Designing a minibinder for a cupin domain protein

The binder covers a patch of strands and loops where exposed hydrophobic side chains lie among arginines. The target is a cupin domain-containing protein from Actinomycetota, possibly one domain of a longer chain.

Target sequence: MPAPAPAPPEPGRDLRLGPVTIVIETPSSAGSAVRFRFAAPPGPVAPGLHVHPHAAERIDVQQGAVLVRRRGSRSVVVRPGEHATIPAGTPHDLWAVRRGTRGTATITPAIAIDETFAELATALHRLPPRPWELARIAGRHLDHTQIARIPLGLQRRAFRVLALGRG

Starting binder, 64 residues: MEEEFSKEEFVEEFAEYLKEKKLDSPGFPTPEELAKMSDDDLFEFIEGNFDNPHFRDFLEEFFA

Backbone model:
Amino acid sequence: MPAPAPAPPEPGRDLRLGPVTIVIETPSSAGSAVRFRFAAPPGPVAPGLHVHPHAAERIDVQQGAVLVRRRGSRSVVVRPGEHATIPAGTPHDLWAVRRGTRGTATITPAIAIDETFAELATALHRLPPRPWELARIAGRHLDHTQIARIPLGLQRRAFRVLALGRG
Amino acid sequence: MEEEFSKEEFVEEFAEYLKEKKLDSPGFPTPEELAKMSDDDLFEFIEGNFDNPHFRDFLEEFFA
């Protein structure tokens, strides 16, 4: 019997990714979009400059402020009641720049980023987290989320090597 | 109504904040060093200083 697939996250449950809390509102299995709320202290909301090659992202802010960097366009500050959009294929990152920042991300079409969050929440529960587990998770999800500064072929190979624990 | 982030305004106001609060201590870049940073270098500086309570207080004022 093959190993069971990771379980999809339950909607409404807090997924803790270090200091960031994610709550899935619309799971990727629901069809057209994946949507989640985030809450973060001042600091990164996402793991550095990254890209969703085939999906656009909309960031709405309900509290605090988010600084959005997008390659190829101006960086912007998103305040409560405002939003920013990030076209598919656009390298971007996000920072909470005020205390108590809360927002909502909507990614269209749906990508399995909610599965990524659930896997990361489990892996980051260990202290310290196992680098080969993090590499395996990152490598599994390269079809929808990639490090922006590294060519895809190179990062795929790097994650494969790190997942074996050989550095 | 999203607001464009101005590197120049950020650097100028941060330098004034440090001067007014008498926080121009060793370890922070000078205003000239900040102004010379590429956009990528400035964002790396911002990311690296979220743990600093004085920088967080500045961010609260600047992004108020």

All structures and binding effects here are model predictions, and experiments might show otherwise. Each variant is built on the best design so far, called the reference, and compared with it. Mutations are always in the binder.

Is F63→W predicted to gain affinity?

Result: No, predicted affinity falls sharply. F63, in helix 4, rests against target V77, V97 and R98, and its backbone hydrogen-bonds to R79. The variant has no reliable bound pose, so the larger indole ring may not fit this site.

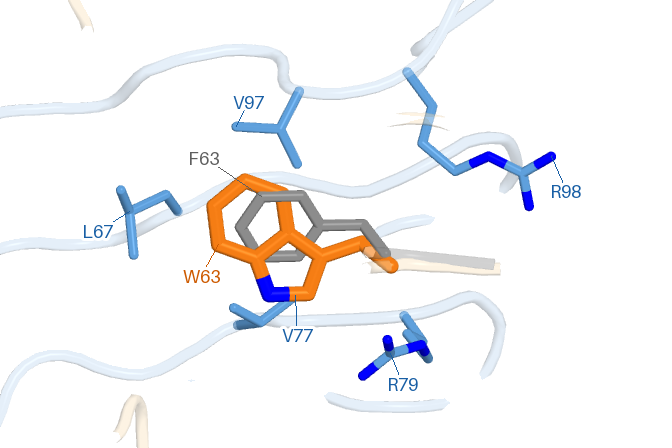
F63→W near target V77, V97 and R98, with the old side chain gray, the new one orange and target residues blue. Each close-up shows one of several predicted models, with close polar atoms joined by dashes; the description keeps to bonds found in a majority of the models.

Can I order F43→L + D57→S without expecting to lose binding?

Result: No, predicted binding drops steeply. F43, in helix 3, lies against target L67, R69 and W95, while D57, in helix 4, forms a salt bridge with target R99. The mutations shrink a hydrophobic side chain and remove a charge. The model finds no convincing pose, and neither mutation can be blamed alone.

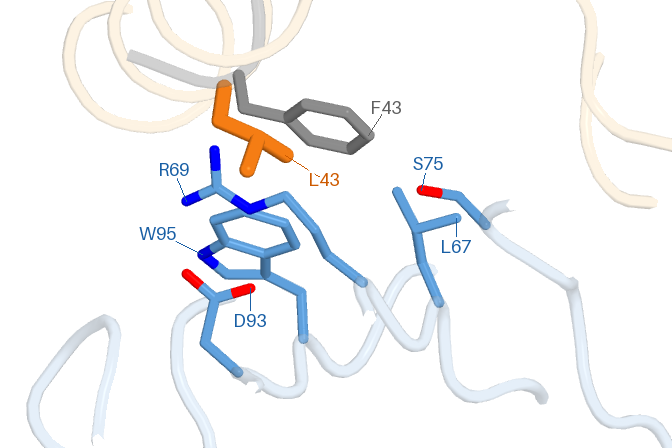
F43→L, overlaid on the reference pose, near target L67, R69 and W95.

Which way does predicted binding move with F50→L + F63→L?

Result: Far downward. The binder's loop residue F50 covers target P42, G43, W95 and V97, and F63 reaches V97 too. The variant's placement is uncertain. Leucine keeps the hydrophobic character, but two broad, flat rings may be too much surface to give up.

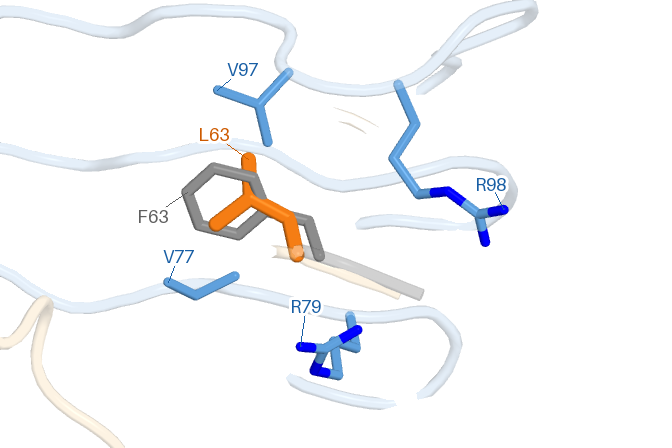
F63→L, overlaid on the reference pose, near target V77, V97 and R98.

Good or bad for predicted binding: A64→E?

Result: Neither, it is about the same. The binder's last residue hydrogen-bonds to target R79 through its backbone, which either amino acid can do. The added carboxylate gains no salt bridge despite the nearby arginines. A64 stays.

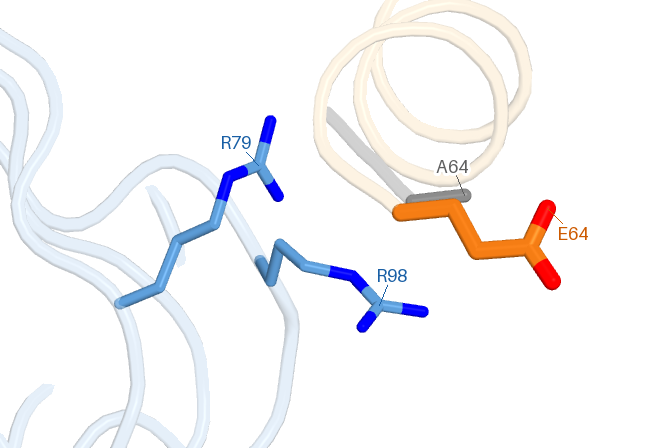
A64→E beside target R79 and R98.

Does F50→L + D57→E do anything to predicted binding?

Result: Yes, it weakens it. L50 keeps target P42 and W95 but loses G43 and V97, and the longer E57 fails to hold the salt bridge to R99. Farther away, binder E2 loses its salt bridge to target R70, and F5 loses V77. Preserving charge and hydrophobicity does not seem to preserve the fit.

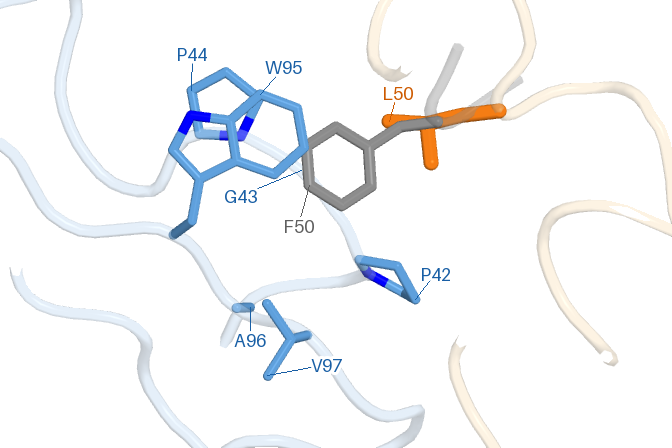
F50→L near target P42, G43, W95 and V97.

Rank E47→F against the reference: which is predicted to bind more strongly?

Result: The reference, by a wide margin. E47, in helix 3, lies against target W95, and so does F47. An aromatic partner for tryptophan sounds attractive, and the contacts do not explain why it fares so poorly.

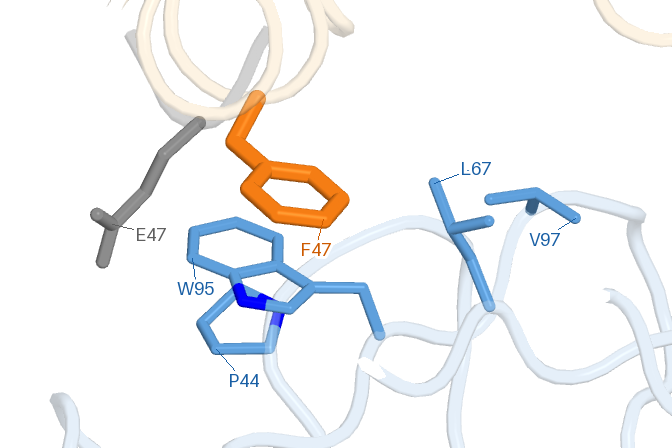
E47→F near target P44 and W95.

Is L59→I predicted to gain affinity?

Result: No, it reduces predicted affinity. L59, in helix 4, only grazes target V97, while I59 packs against it. However, binder F50 loses V97, F5 loses V77, and D57 loses its salt bridge to R99. The closer contact may come at the cost of shifting the rest of the interface.

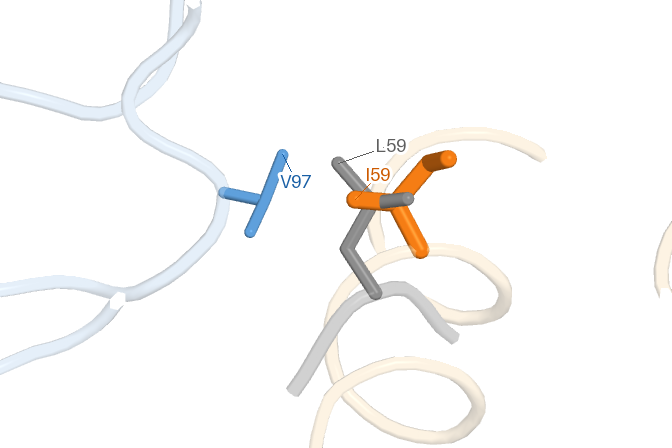
L59→I beside target V97.

Can I order D40→P + F50→M without expecting to lose binding?

Result: No, a large loss is predicted, with no dependable pose. D40, in helix 3, forms salt bridges with target R69 and R71. Proline removes that charge and can distort a helix, while methionine replaces the F50 ring with a flexible chain. Either could be responsible.

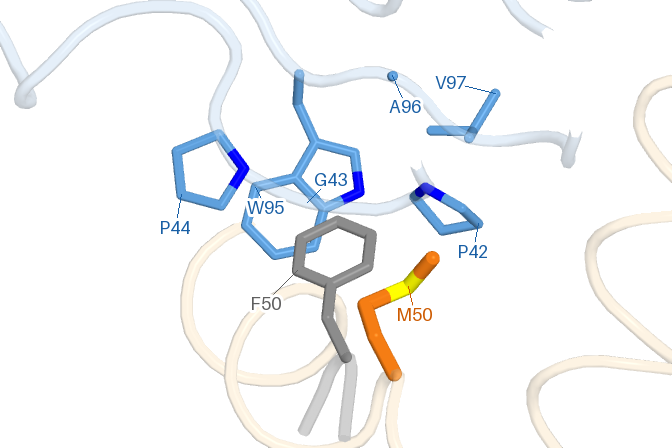
F50→M near target P42, G43, W95 and V97.

Which way does predicted binding move with E3→K + F43→L?

Result: Steeply downward. E3, in the binder's N-terminal loop, makes a backbone hydrogen bond with target V77 and a salt bridge with R79. In the variant, neither K3 nor L43 keeps a stable target contact. Repulsion between lysine and R79 is a plausible cause, though it is not tested alone.

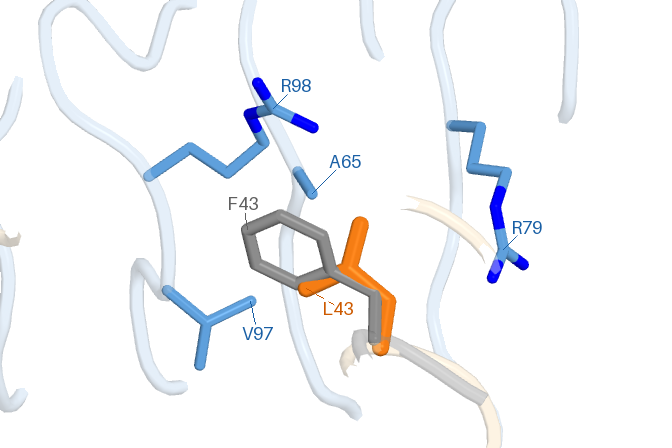
F43→L, with the reference overlaid on the variant's pose, and target A65, R79, V97 and R98.

Good or bad for predicted binding: F50→Y + L59→M?

Result: Bad. Y50 keeps target G43 and W95 and gains P44, but gives up P42 and V97. M59 packs against V97, and binder D57 loses its salt bridge to R99. As with isoleucine, closer contact at position 59 accompanies losses nearby, although here the tyrosine may contribute.

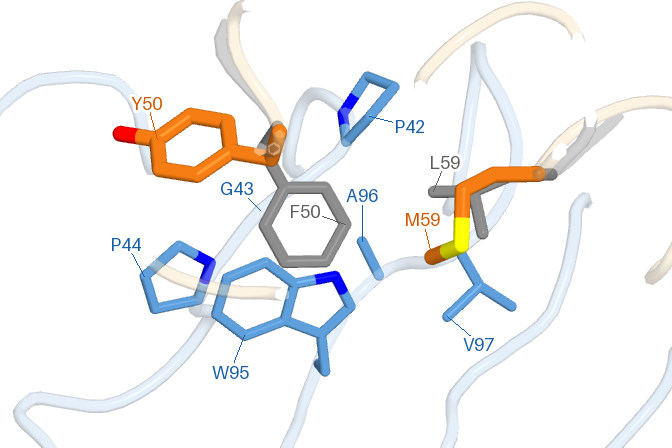
F50→Y + L59→M near target P42, P44, W95 and V97.

Does R56→V do anything to predicted binding?

Result: Yes, it strengthens it. Both side chains at this helix 4 position rest on target P42. Binder F43 gains S75, while E47 loses W95 and F50 loses V97, so the contacts give no clear explanation. Valine may help by keeping a nonpolar contact while removing positive charge near target R99. This variant becomes the reference.

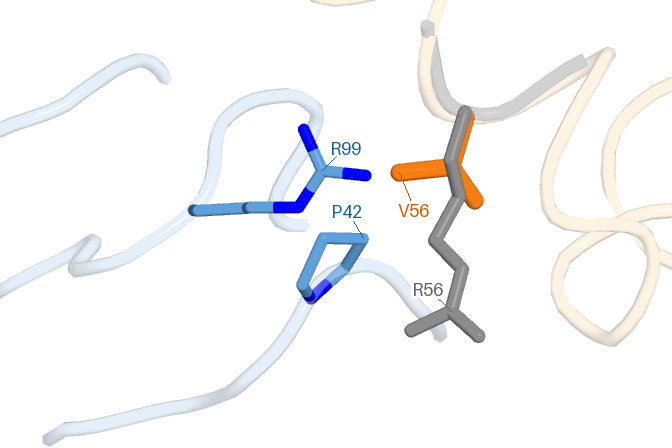
R56→V near target P42 and R99.

Rank F43→L + E60→D against the reference: which is predicted to bind more strongly?

Result: The variant appears stronger. L43 keeps target L67, R69 and W95, losing S75. In helix 4, D60 retains the salt bridges to target R98 and R99 and the hydrogen bond to R99's backbone. It trades packing against both arginines for a backbone hydrogen bond with R98. Binder E47 returns to W95 and hydrogen-bonds to it, while F5 loses V76.

Leucine is therefore acceptable at position 43 in this setting, despite its earlier pairings, but the gain cannot be assigned to one mutation. Both carry forward.

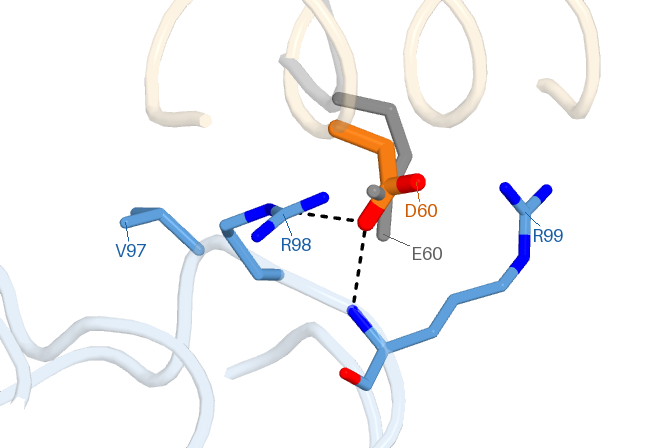
E60→D near target V97, R98 and R99.

Is L43→M + D60→T predicted to gain affinity?

Result: No, predicted affinity drops heavily, and no trustworthy pose emerges. Threonine cannot reproduce D60's salt bridges to target R98 and R99, a likely cost. Flexible methionine may also fit less well among target L67, R69 and W95.

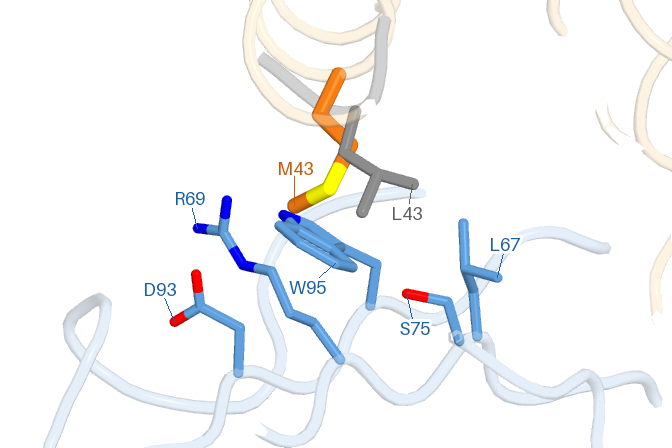
L43→M, overlaid on the reference pose, near target L67, R69 and W95.

Can I order I46→V + F62→I without expecting to lose binding?

Result: No, predicted binding falls a long way. I46, in helix 3, only brushes target L67, and F62, in helix 4, scarcely reaches R79. Such light contacts do not explain why the model can no longer place the binder with confidence. The larger side chains may support the binder's own fold.

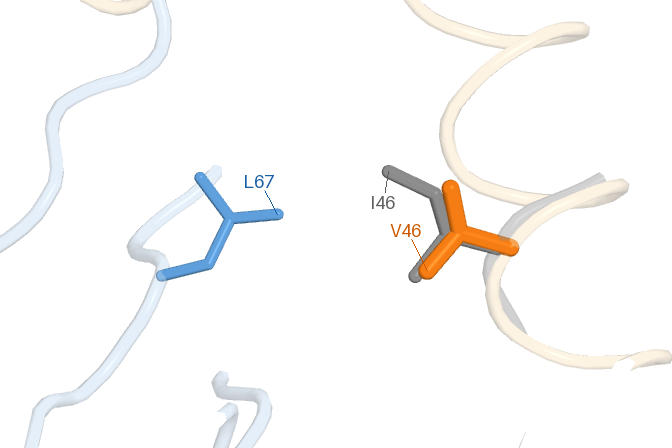
I46→V beside target L67.

Which way does predicted binding move with E2→D + D60→L?

Result: Sharply downward, again without a credible pose. E2, in the N-terminal loop, rests on target V76, and aspartate shortens its reach. Leucine removes the charge facing target R98 and R99. Both variants lacking an acid at position 60 fare poorly, which suggests it matters, though each carries a second mutation.

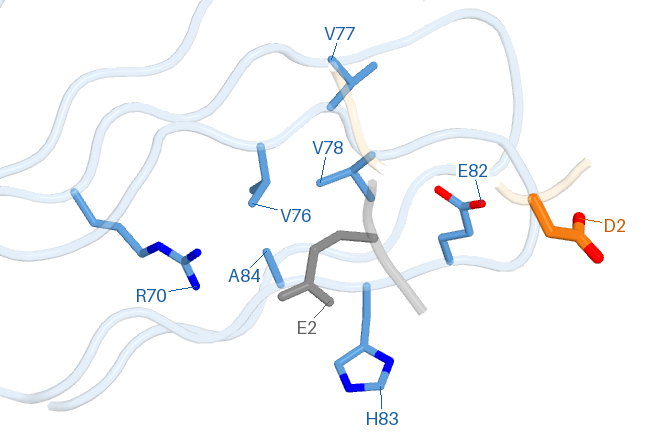
E2→D, overlaid on the reference pose, near target V76 and V78.

Good or bad for predicted binding: E2→V + E47→K?

Result: Neither, it stays about level. V2 adds target V78 and E82 to the V76 contact. K47 still lies against W95 but loses the hydrogen bond and the contact with P44. Binder I46 gains W95, while F5 loses V77 and L43 loses L67. Gains and losses may cancel, and neither mutation is kept.

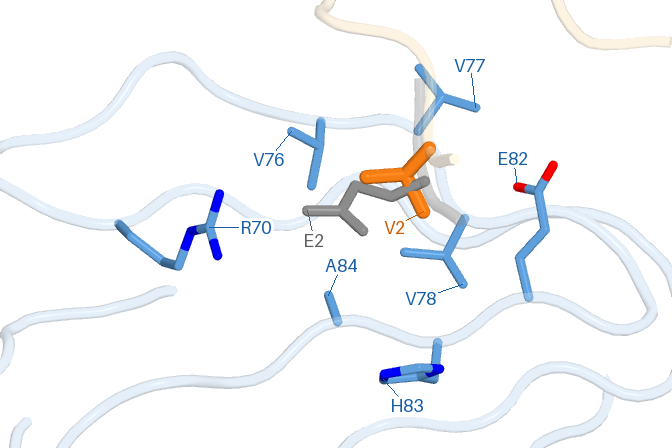
E2→V near target V76, V78 and E82.

Does M1→G + E2→A do anything to predicted binding?

Result: Yes, it strengthens it. G1, like M1, makes only glancing contact with target E82 and H83. A2 packs against V78 as well as V76, although binder D60 loses its salt bridge to R99. A small, uncharged residue may suit these valines and the nearby acidic E82, but the glycine could also contribute. Both mutations are kept.

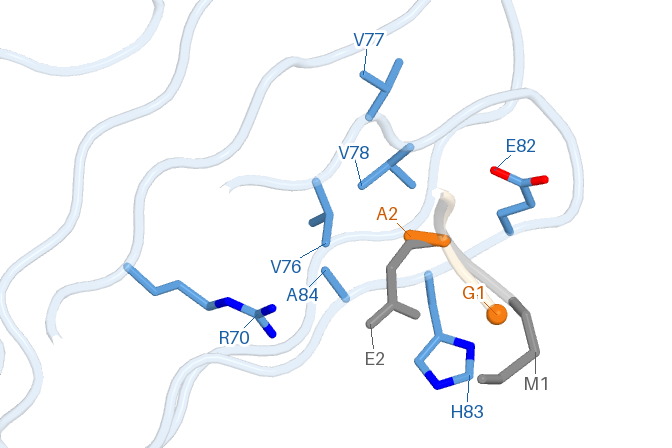
M1→G + E2→A near target V76, V78, E82 and H83.

The best design combines M1→G + E2→A + F43→L + R56→V + E60→D. It is predicted to bind far better than the starting binder, with a confidently modelled interface.

Final sequence: GAEEFSKEEFVEEFAEYLKEKKLDSPGFPTPEELAKMSDDDLLEFIEGNFDNPHFVDFLDEFFA

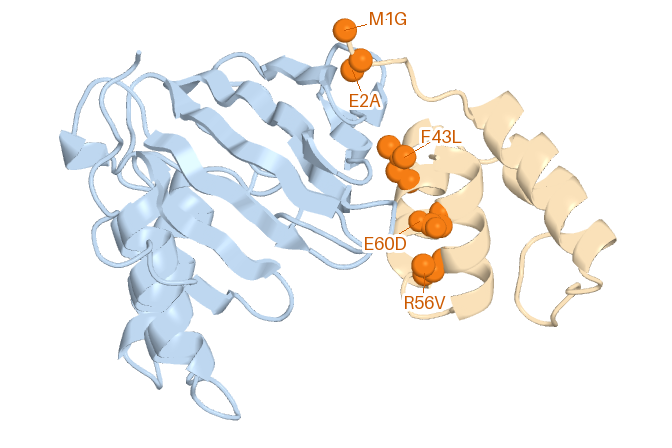
The final complex, with the target pale blue, the binder pale orange and side chains that differ from the start as orange spheres.

The predictions favor hydrophobic contacts bordered by acids. Binder F5 and L43 cover target L67, with L43 and F50 against W95, V56 on P42, and F63 on V77 and V97. Phenylalanine looks preferable at 50 and 63, though position 50 is only changed in pairs. At the N-terminus, the favored design has G1 and a small nonpolar A2, followed by backbone hydrogen bonds from E3 and F5 to target V77 and S75.

The binder's acids meet the target's arginines: E3 pairs with R79, E4 with R74, D40 with R69 and R71, E44 with R69 and R149, D57 with R99, and D60 with R98. The predictions argue against tryptophan at 63, phenylalanine at 47 and isoleucine at 59. On the weaker evidence of paired mutations, they also discourage removing the acids at 3, 40, 57 and 60, or trimming I46 and F62.